# Designing an antibody Fv against toxin Y4kP

The target is the bacterial toxin Y4kP: MQLKWTDLAVTDLEKIEVHIAQENSPTVAIDVVINIIDSSHLILSEHPRAGRQGRLKNTRELVINGLPFIVIYRENIITNCIEILRVLHDAQQWPNAD

The starting heavy and light chains, each numbered sequentially, are: VH: QVQLVQSGAEVKKPGASVKVSCKASGYTFTDYVMHWVRQAPGQGLEWMGRIYPEDGDTKYAPRLQDRVTMTRDTSTSTVYMELSSLRSEDTAVYYCARARKLSMAYWGQGTTVTVSS VL: DVVMTQSPLSLPVTLGQPASISCKSSQSLLRGKRVNALNWFQQRPGQSPRRLIYWASWLDSGVPDRFSGSGSGTDFTLKISRVEAEDVGVYYCMQVVNGLATFGQGTRLEIK

Predicted structure:
């Protein structure tokens, strides 16, 4: 099953990159982003329901092992793909409208 | 609305130094790495190095590391590239480029540096 | 040093036809398991370069979907499904490994 990353999810990855670059280095930051991408593909391609039921209707949440990030996604059965909607730090308040 | 505005064209003699500026606007200056890339007339692109404005950390192309220095001024949101001991083969257009996802997503307009005797 | 080799160096194409540009790296550009640190740039005549694709296959914002990138490891391809007049220019691949970047020699795309 193929993963598709939304513009919001790509923006989330950029924010994560910037944050970690400031705390560590640009090199470490991109390695973390790559780990998030690799873990999402590895798990969700084979196990689209591996994430817990999400806070928003028709979404699931995958906790990334070894990192403090949660991938928010949904399965699009018609297109046979998984849409990655958001990537958030597990301490973030989400949805922001709360 | 990311903008990278570079300093004007320069004419230099061999053995001199040149310092090109790149003023950034439309984003948080310290958040992103800035690259420098040059292009000799009729030639391809050559990466020179990069600076992280948050802490001033640099990496330079091995061919240039003895002659290139990159600095920044966070109060003016400006990066600088200085190339010393100029040679005629340093004649080129010099670009700054802001990183995103390891690579140069936004580019300045270029600064022509001519090195002639 | 990582060497990036493009082919062809000159690519005349008939308007509306597909185009394909190859880029080969002397070392693997794979980072982690699935992400390749390979980028594609377009430089139109008289302009600064513009990024088209990052991480081998991820289309940059505002780039038409007739552009696509593929490949992994050492062998990569940029494709244009139907060439338009505004596609004239020089195309570069670029790698970043260990914080160092290297461009290919460029491929000049021209309309026949």
């Amino acid at each position: 099953m193929q993963l598709k990353w939304t513009d919001l999810a790509v923006t989330d990855l950029e924010k994560i990159e910037v944050h970690i670059a400031q705390e560590n280095s640009p090199t470490v930051a991109i390695d973390v982003v790559i780990n998030i991408i690799d873990s999402s593909h590895l798990i969700l391609s084979e196990h689209p329901r591996a994430g817990r039921q999400g806070r928003l209707k028709n979404t699931r949440e995958l906790v990334i092992n070894g990192l403090p990030f949660i991938v928010i996604y949904r399965e699009n059965i018609i297109t046979n793909c998984i849409e990655i909607l958001r990537v958030l730090h597990d301490a973030q308040q989400w949805p922001n409208a709360d | 609305q990311v903008q990278l505005v570079q300093s004007g064209a320069e004419v230099k003699k061999p053995g001199a130094s040149v310092k090109v500026s790149c003023k950034a606007s439309g984003y948080t200056f310290t958040d992103y790495v800035m690259h420098w890339v040059r292009q000799a007339p009729g030639q391809g692109l050559e990466w020179m190095g990069r600076i992280y404005p948050e802490d001033g950390d640099t990496k330079y192309a091995p061919r240039l590391q003895d002659r290139v220095t990159m600095t920044r001024d966070t109060s003016t949101s400006t990066v600088y590239m200085e190339l010393s001991s100029l040679r005629s083969e340093d004649t080129a257009v010099y670009y700054c480029a802001r990183a995103r996802k390891l690579s140069m997503a936004y580019w300045g307009q270029g600064t022509t540096v001519t090195v002639s005797s | 040093d990582v060497v990036m080799t493009q082919s062809p160096l000159s690519l005349p194409v008939t308007l509306g036809q597909p185009a394909s540009i190859s880029c080969k790296s002397s070392q693997s550009l794979l980072r982690g398991k699935r992400v390749n640190a390979l980028n594609w740039f377009q430089q139109r005549p008289g302009q600064s370069p513009r990024r088209l694709i990052y991480w081998a296959s991820w289309l940059d914002s505002g780039v038409p979907d007739r552009f696509s990138g593929s490949g992994s490891g050492t062998d990569f391809t940029l494709k244009i499904s139907r060439v338009e007049a505004e596609d004239v220019g020089v195309y570069y691949c670029m790698q970043v490994v260990n914080g160092l970047a290297t461009f290919g020699q460029g491929t000049r795309l021209e309309i026949k």

Every structure and outcome here is a computed prediction, not a laboratory measurement.

## The light chain beside target Asp38

Q: What happens with an edit of light arginine 34 to proline, in CDR-L1?

A: Predicted binding is greatly reduced, and the start remains the parent sequence. Light Arg34 rests against target His41, and its backbone hydrogen bonds to target Asp38. With proline, the complex cannot be modelled reliably, so the new contacts are unknown. Proline lacks a backbone NH and restricts loop shape, and either could disrupt that bond.

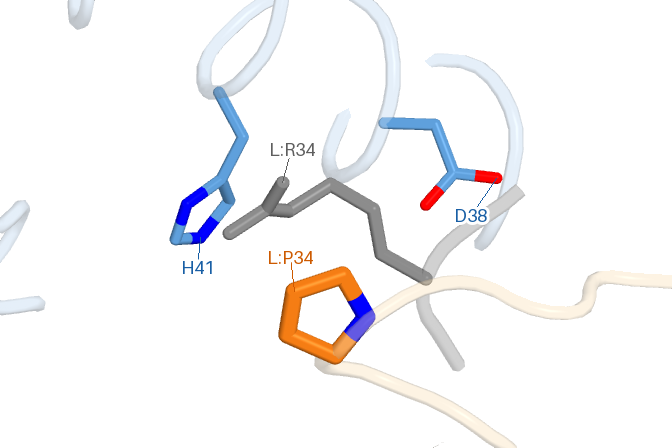
Light arginine 34 (gray) to proline (orange), with target Asp38 and His41 (blue). These views use one predicted model apiece and draw its polar contacts as dashes; the text goes by what most predictions agree on, which may be fewer bonds.

Q: What about light arginine 34 to threonine?

A: This design comes out ahead in the prediction and becomes the parent sequence. Threonine keeps the backbone bond to target Asp38, adds a side-chain hydrogen bond, and lies against target Asp38 and Leu42. Light Lys33 also reaches that leucine. A residue smaller than arginine may simply fit better along this helix, whether or not the added bond matters.

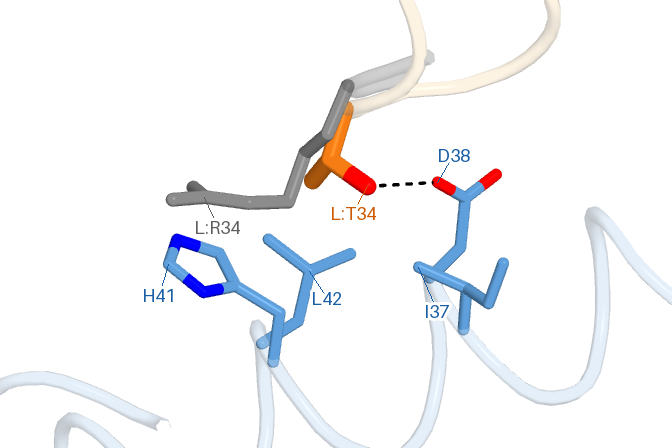
Light arginine 34 to threonine, with target Asp38, His41 and Leu42.

## The heavy chain along target Leu13 to Gln22

Q: In CDR-H3, how does heavy lysine 101 to leucine fare?

A: Predicted binding is greatly improved, and the edit is carried forward. Lysine only grazes target Val10, Leu13, Glu14 and Glu17. Leucine settles against target Leu13 and Glu14, while its backbone hydrogen bonds to target Glu17. A nonpolar side chain probably suits this spot because it covers the helix without the cost of burying a charge.

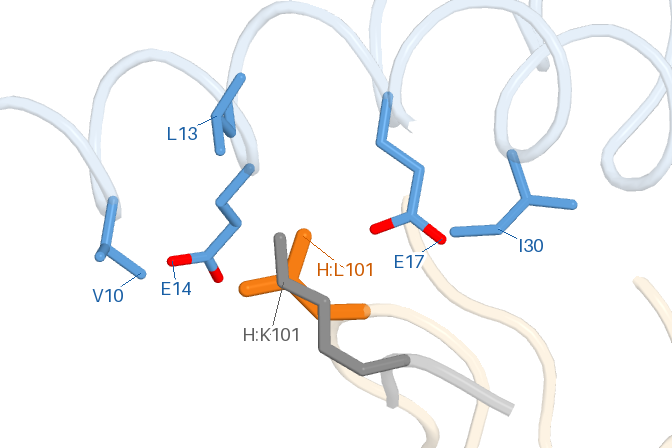
Heavy lysine 101 to leucine, with target Val10, Leu13, Glu14 and Glu17.

Q: What follows from heavy glutamate 54 to tyrosine, in CDR-H2?

A: Predicted binding is essentially unchanged, so glutamate stays. Tyrosine leans on target Gln22, which glutamate only brushes, but heavy Tyr52 loses its hydrogen bond to the backbone of target Ala21. The gain and loss may cancel.

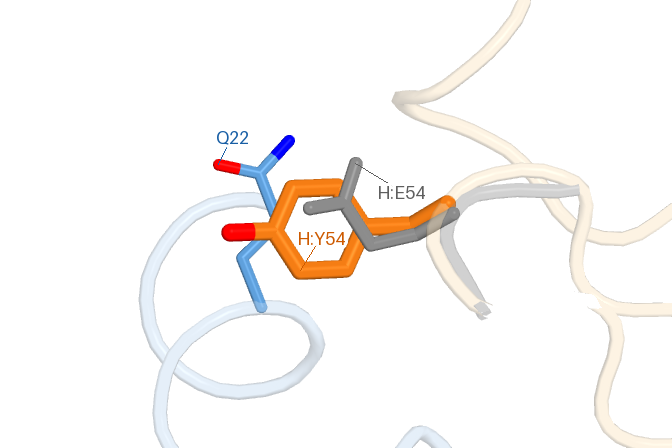
Heavy glutamate 54 to tyrosine, with target Gln22.

## The light chain near target His41 and Leu42

Q: Back in CDR-L1, what does light threonine 34 to glycine do?

A: The design is about level in the prediction, and the parent sequence keeps threonine. Glycine gives up the side-chain hydrogen bond and the packing against target Asp38 and Leu42, yet retains the backbone bond to Asp38. This suggests that the backbone matters more here than threonine's side-chain contacts.

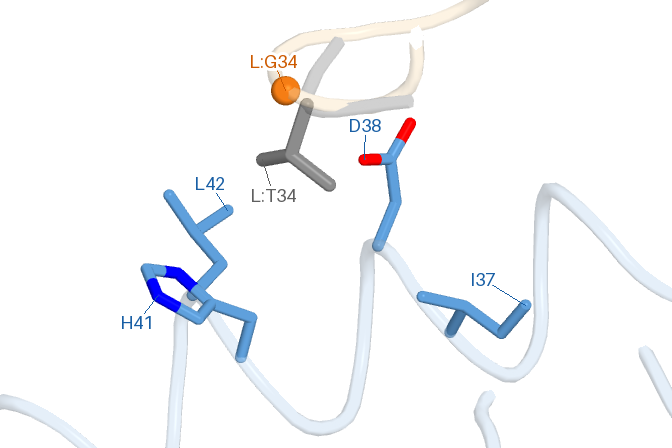
Light threonine 34 to glycine, with target Asp38, His41 and Leu42.

## Heavy CDR-H1 and CDR-H2

Q: What is the combined effect of heavy aspartate 31 to leucine, heavy tyrosine 32 to glutamate and heavy tyrosine 52 to leucine?

A: The design comes out behind in the prediction, and none of its edits is kept. In the parent sequence, heavy Asp31 and Tyr32 cover target Val18 and hydrogen bond to target Gln22 and Glu14, respectively. Heavy Tyr52 lies on target Ala21 and Pro26 and bonds to the target backbone at Ala21 and Gln22.

Neither new leucine holds a stable contact, and heavy Glu32 merely skims target Val18. Despite some new contacts elsewhere, the salt bridges from heavy Arg100 to target Glu14 and from light Arg31 to target Asp31 disappear. Lost aromatic packing and repulsion near target Glu14 are plausible causes, but no single edit can be blamed.

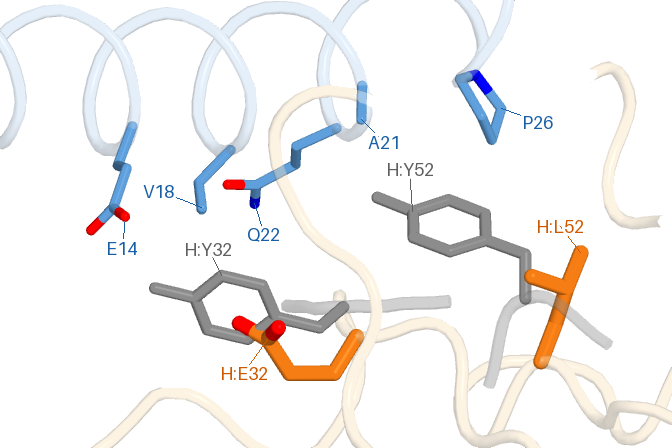
Heavy tyrosine 52 to leucine and tyrosine 32 to glutamate, with target Glu14, Val18, Ala21, Gln22 and Pro26.

## Around target Ile30 and Asp31

Q: How does light arginine 31 to histidine, in CDR-L1, compare?

A: It leaves predicted binding about the same, and arginine is retained. The salt bridge to target Asp31 becomes a hydrogen bond, while contact with target Ile34 persists. A polar partner seems sufficient here, even without a full charge.

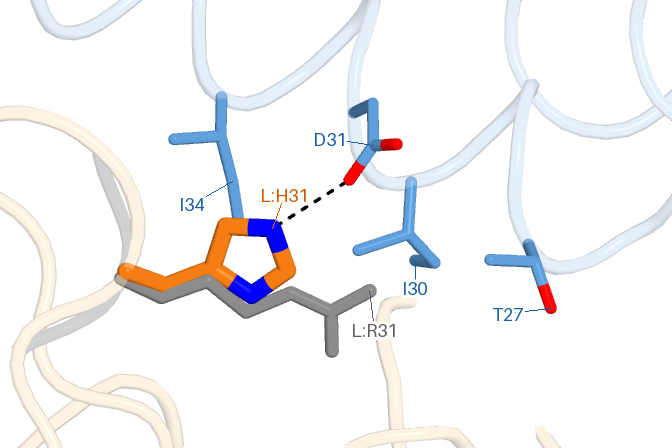
Light arginine 31 to histidine, with target Asp31 and Ile34.

Q: What comes of combining heavy aspartate 55 to asparagine, heavy leucine 102 to glycine and light valine 96 to asparagine?

A: Predicted binding is improved, and all three edits enter the parent sequence. In CDR-H3, heavy Leu102 sits against target Ile30, whereas glycine only brushes target Glu17 and Ile30. Heavy position 55 in CDR-H2 and light position 96 in CDR-L3 make no lasting target contact before or after.

Elsewhere, light Arg31 gains a hydrogen bond to the backbone of target Thr27, and light Lys33 replaces light Thr34 in packing against target Asp38. The loops may settle differently, but the contacts do not clearly explain the gain, and the credit cannot be divided.

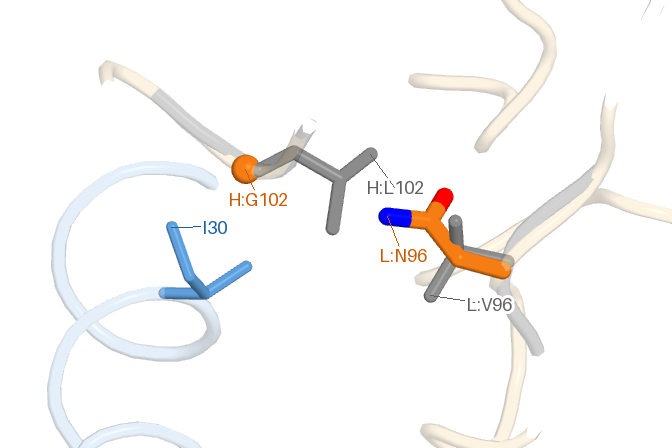
Heavy leucine 102 to glycine and light valine 96 to asparagine, with target Ile30.

## Facing target Glu14, Val18 and Gln22

Q: Where does heavy tyrosine 32 to arginine leave the design?

A: It roughly ties with the parent sequence in the prediction, so tyrosine stays. Arginine preserves the packing against target Glu14 and Val18 and turns the hydrogen bond to Glu14 into a salt bridge. Heavy Arg98, however, loses its own bridge to that glutamate, so one arginine may just be replacing another.

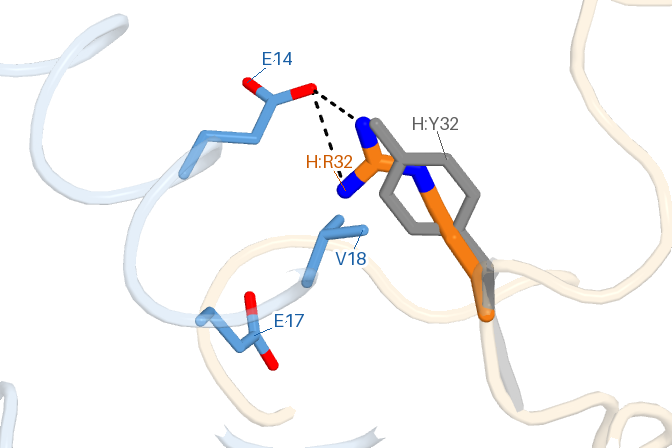
Heavy tyrosine 32 to arginine, with target Glu14, Glu17 and Val18.

Q: And heavy glutamate 54 to serine?

A: Predicted binding holds steady, and the edit is not kept. In place of glutamate's faint touch, serine hydrogen bonds to target Gln22, as does the backbone of heavy Thr30. Light Arg31 loses its bond to target Thr27. The new bonds may add little because they compete with water.

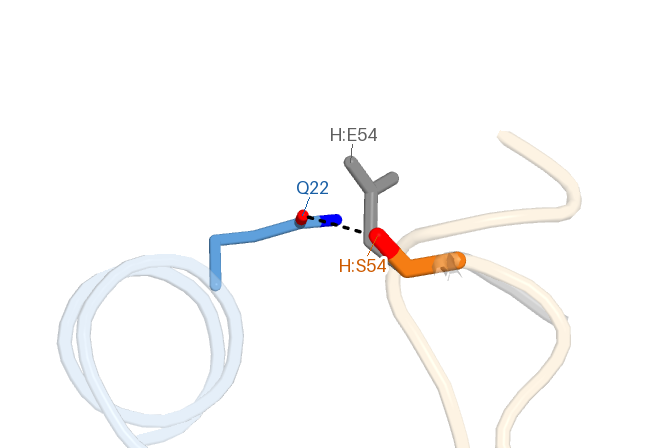
Heavy glutamate 54 to serine, with target Gln22.

Q: What is the effect of heavy aspartate 31 to isoleucine?

A: There is no clear change in predicted binding, and aspartate remains. Isoleucine still covers target Val18 and trades the hydrogen bond to target Gln22 for packing against it. Either kind of contact appears acceptable.

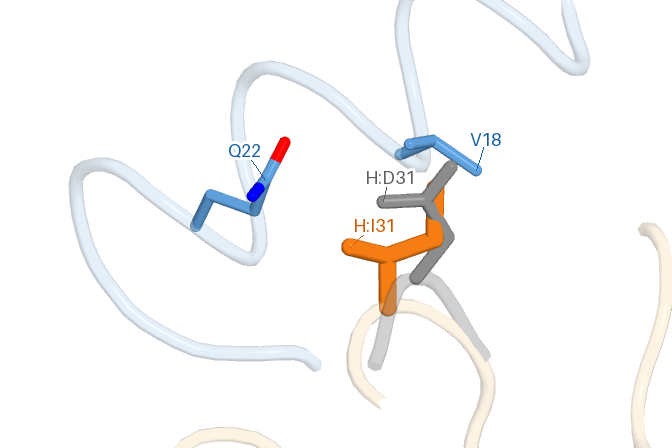
Heavy aspartate 31 to isoleucine, with target Val18 and Gln22.

## Heavy CDR-H3

Q: How does heavy glycine 102 to alanine turn out?

A: The design is neither ahead nor behind in the prediction, so glycine is retained. Its glancing contacts with target Glu17 and Ile30 vanish with alanine, as does the bond from light Arg31 to target Thr27. These interactions seem dispensable.

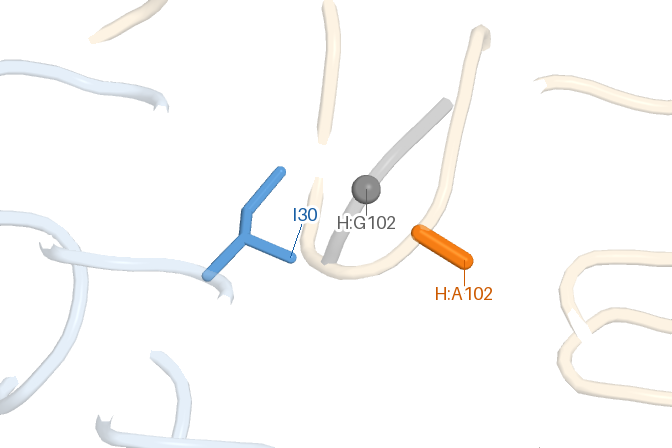
Heavy glycine 102 to alanine, with target Ile30.

Q: What happens with heavy leucine 101 to isoleucine?

A: Predicted binding is about unchanged, and leucine stays. Isoleucine also rests on target Leu13 and Glu14, with its backbone bond shifting from target Glu17 to Glu14. Heavy Tyr32, Arg98 and Arg100 lose interactions with target Glu14, while the light chain gains packing against target Ile34 and Asp38. Nonpolar character probably matters more than exact branching.

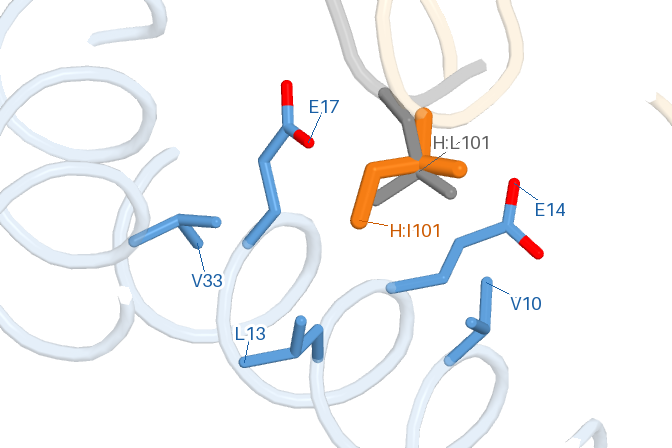
Heavy leucine 101 to isoleucine, with target Leu13, Glu14 and Glu17.

## Light CDR-L1 along target Ile34 to Leu42

Q: What does light valine 35 to asparagine do?

A: The two designs are on a par in the prediction, and valine is kept. Valine touches target Ile34 and Ile37, while asparagine reaches only Ile34. The contacts do not explain why a polar residue is tolerated on this nonpolar patch.

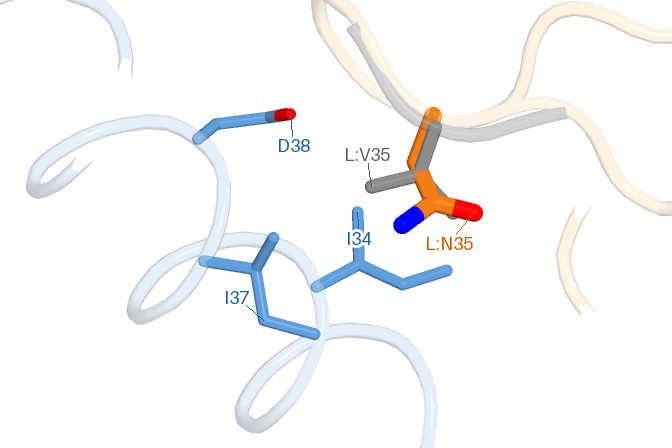
Light valine 35 to asparagine, with target Ile34, Ile37 and Asp38.

Q: How does light lysine 33 to asparagine fare?

A: Predicted binding is much the same, so the parent sequence stands. Asparagine keeps the backbone bond to target Asp38 and the contact with target Leu42, and swaps packing against Asp38 for a side-chain hydrogen bond. Light Arg31 lets go of target Thr27 and Ile30. Lysine's positive charge appears unnecessary.

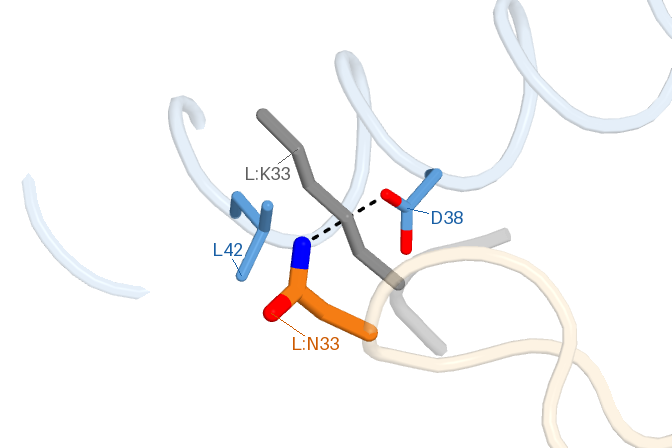
Light lysine 33 to asparagine, with target Asp38 and Leu42.

## The whole interface

The best design overall carries heavy Asn55, Leu101 and Gly102 with light Thr34 and Asn96, and comes out far ahead of the start in the prediction.

Its sequence is: VH: QVQLVQSGAEVKKPGASVKVSCKASGYTFTDYVMHWVRQAPGQGLEWMGRIYPENGDTKYAPRLQDRVTMTRDTSTSTVYMELSSLRSEDTAVYYCARARLGSMAYWGQGTTVTVSS VL: DVVMTQSPLSLPVTLGQPASISCKSSQSLLRGKTVNALNWFQQRPGQSPRRLIYWASWLDSGVPDRFSGSGSGTDFTLKISRVEAEDVGVYYCMQNVNGLATFGQGTRLEIK

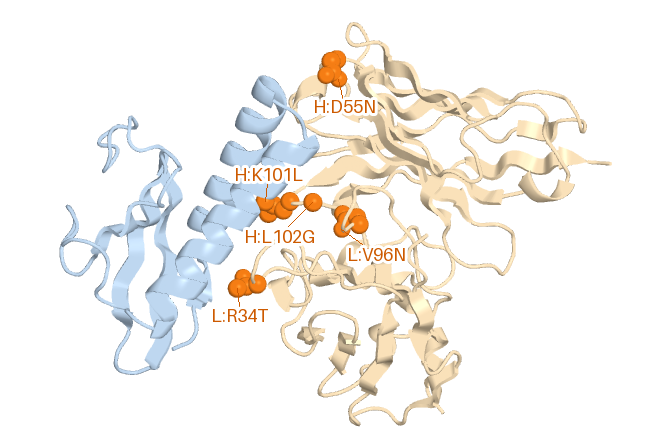
The final complex, with the target pale blue, the binder pale orange and side chains that differ from the start as orange spheres.

The predictions favor a branched nonpolar residue at heavy 101, against target Leu13 and Glu14. At light 34 they favor a small residue, threonine or glycine, whose backbone can bond to target Asp38. A small residue at heavy 102 also fits, although its benefit is seen only alongside other edits.

In the modelled interface, heavy Tyr32, Arg98 and Arg100 surround target Glu14, and heavy Tyr52 covers target Ala21 and Pro26. Light Trp55 and Trp58, never edited, lie on the nonpolar surface around target Ile37. Heavy positions 31, 32 and 54 and light positions 31, 33 and 35 each accept the single edits tried.

The predictions argue against proline at light 34 and lysine at heavy 101, and less strongly against arginine at light 34. They also disfavor stripping the contacts of heavy 31, 32 and 52 together.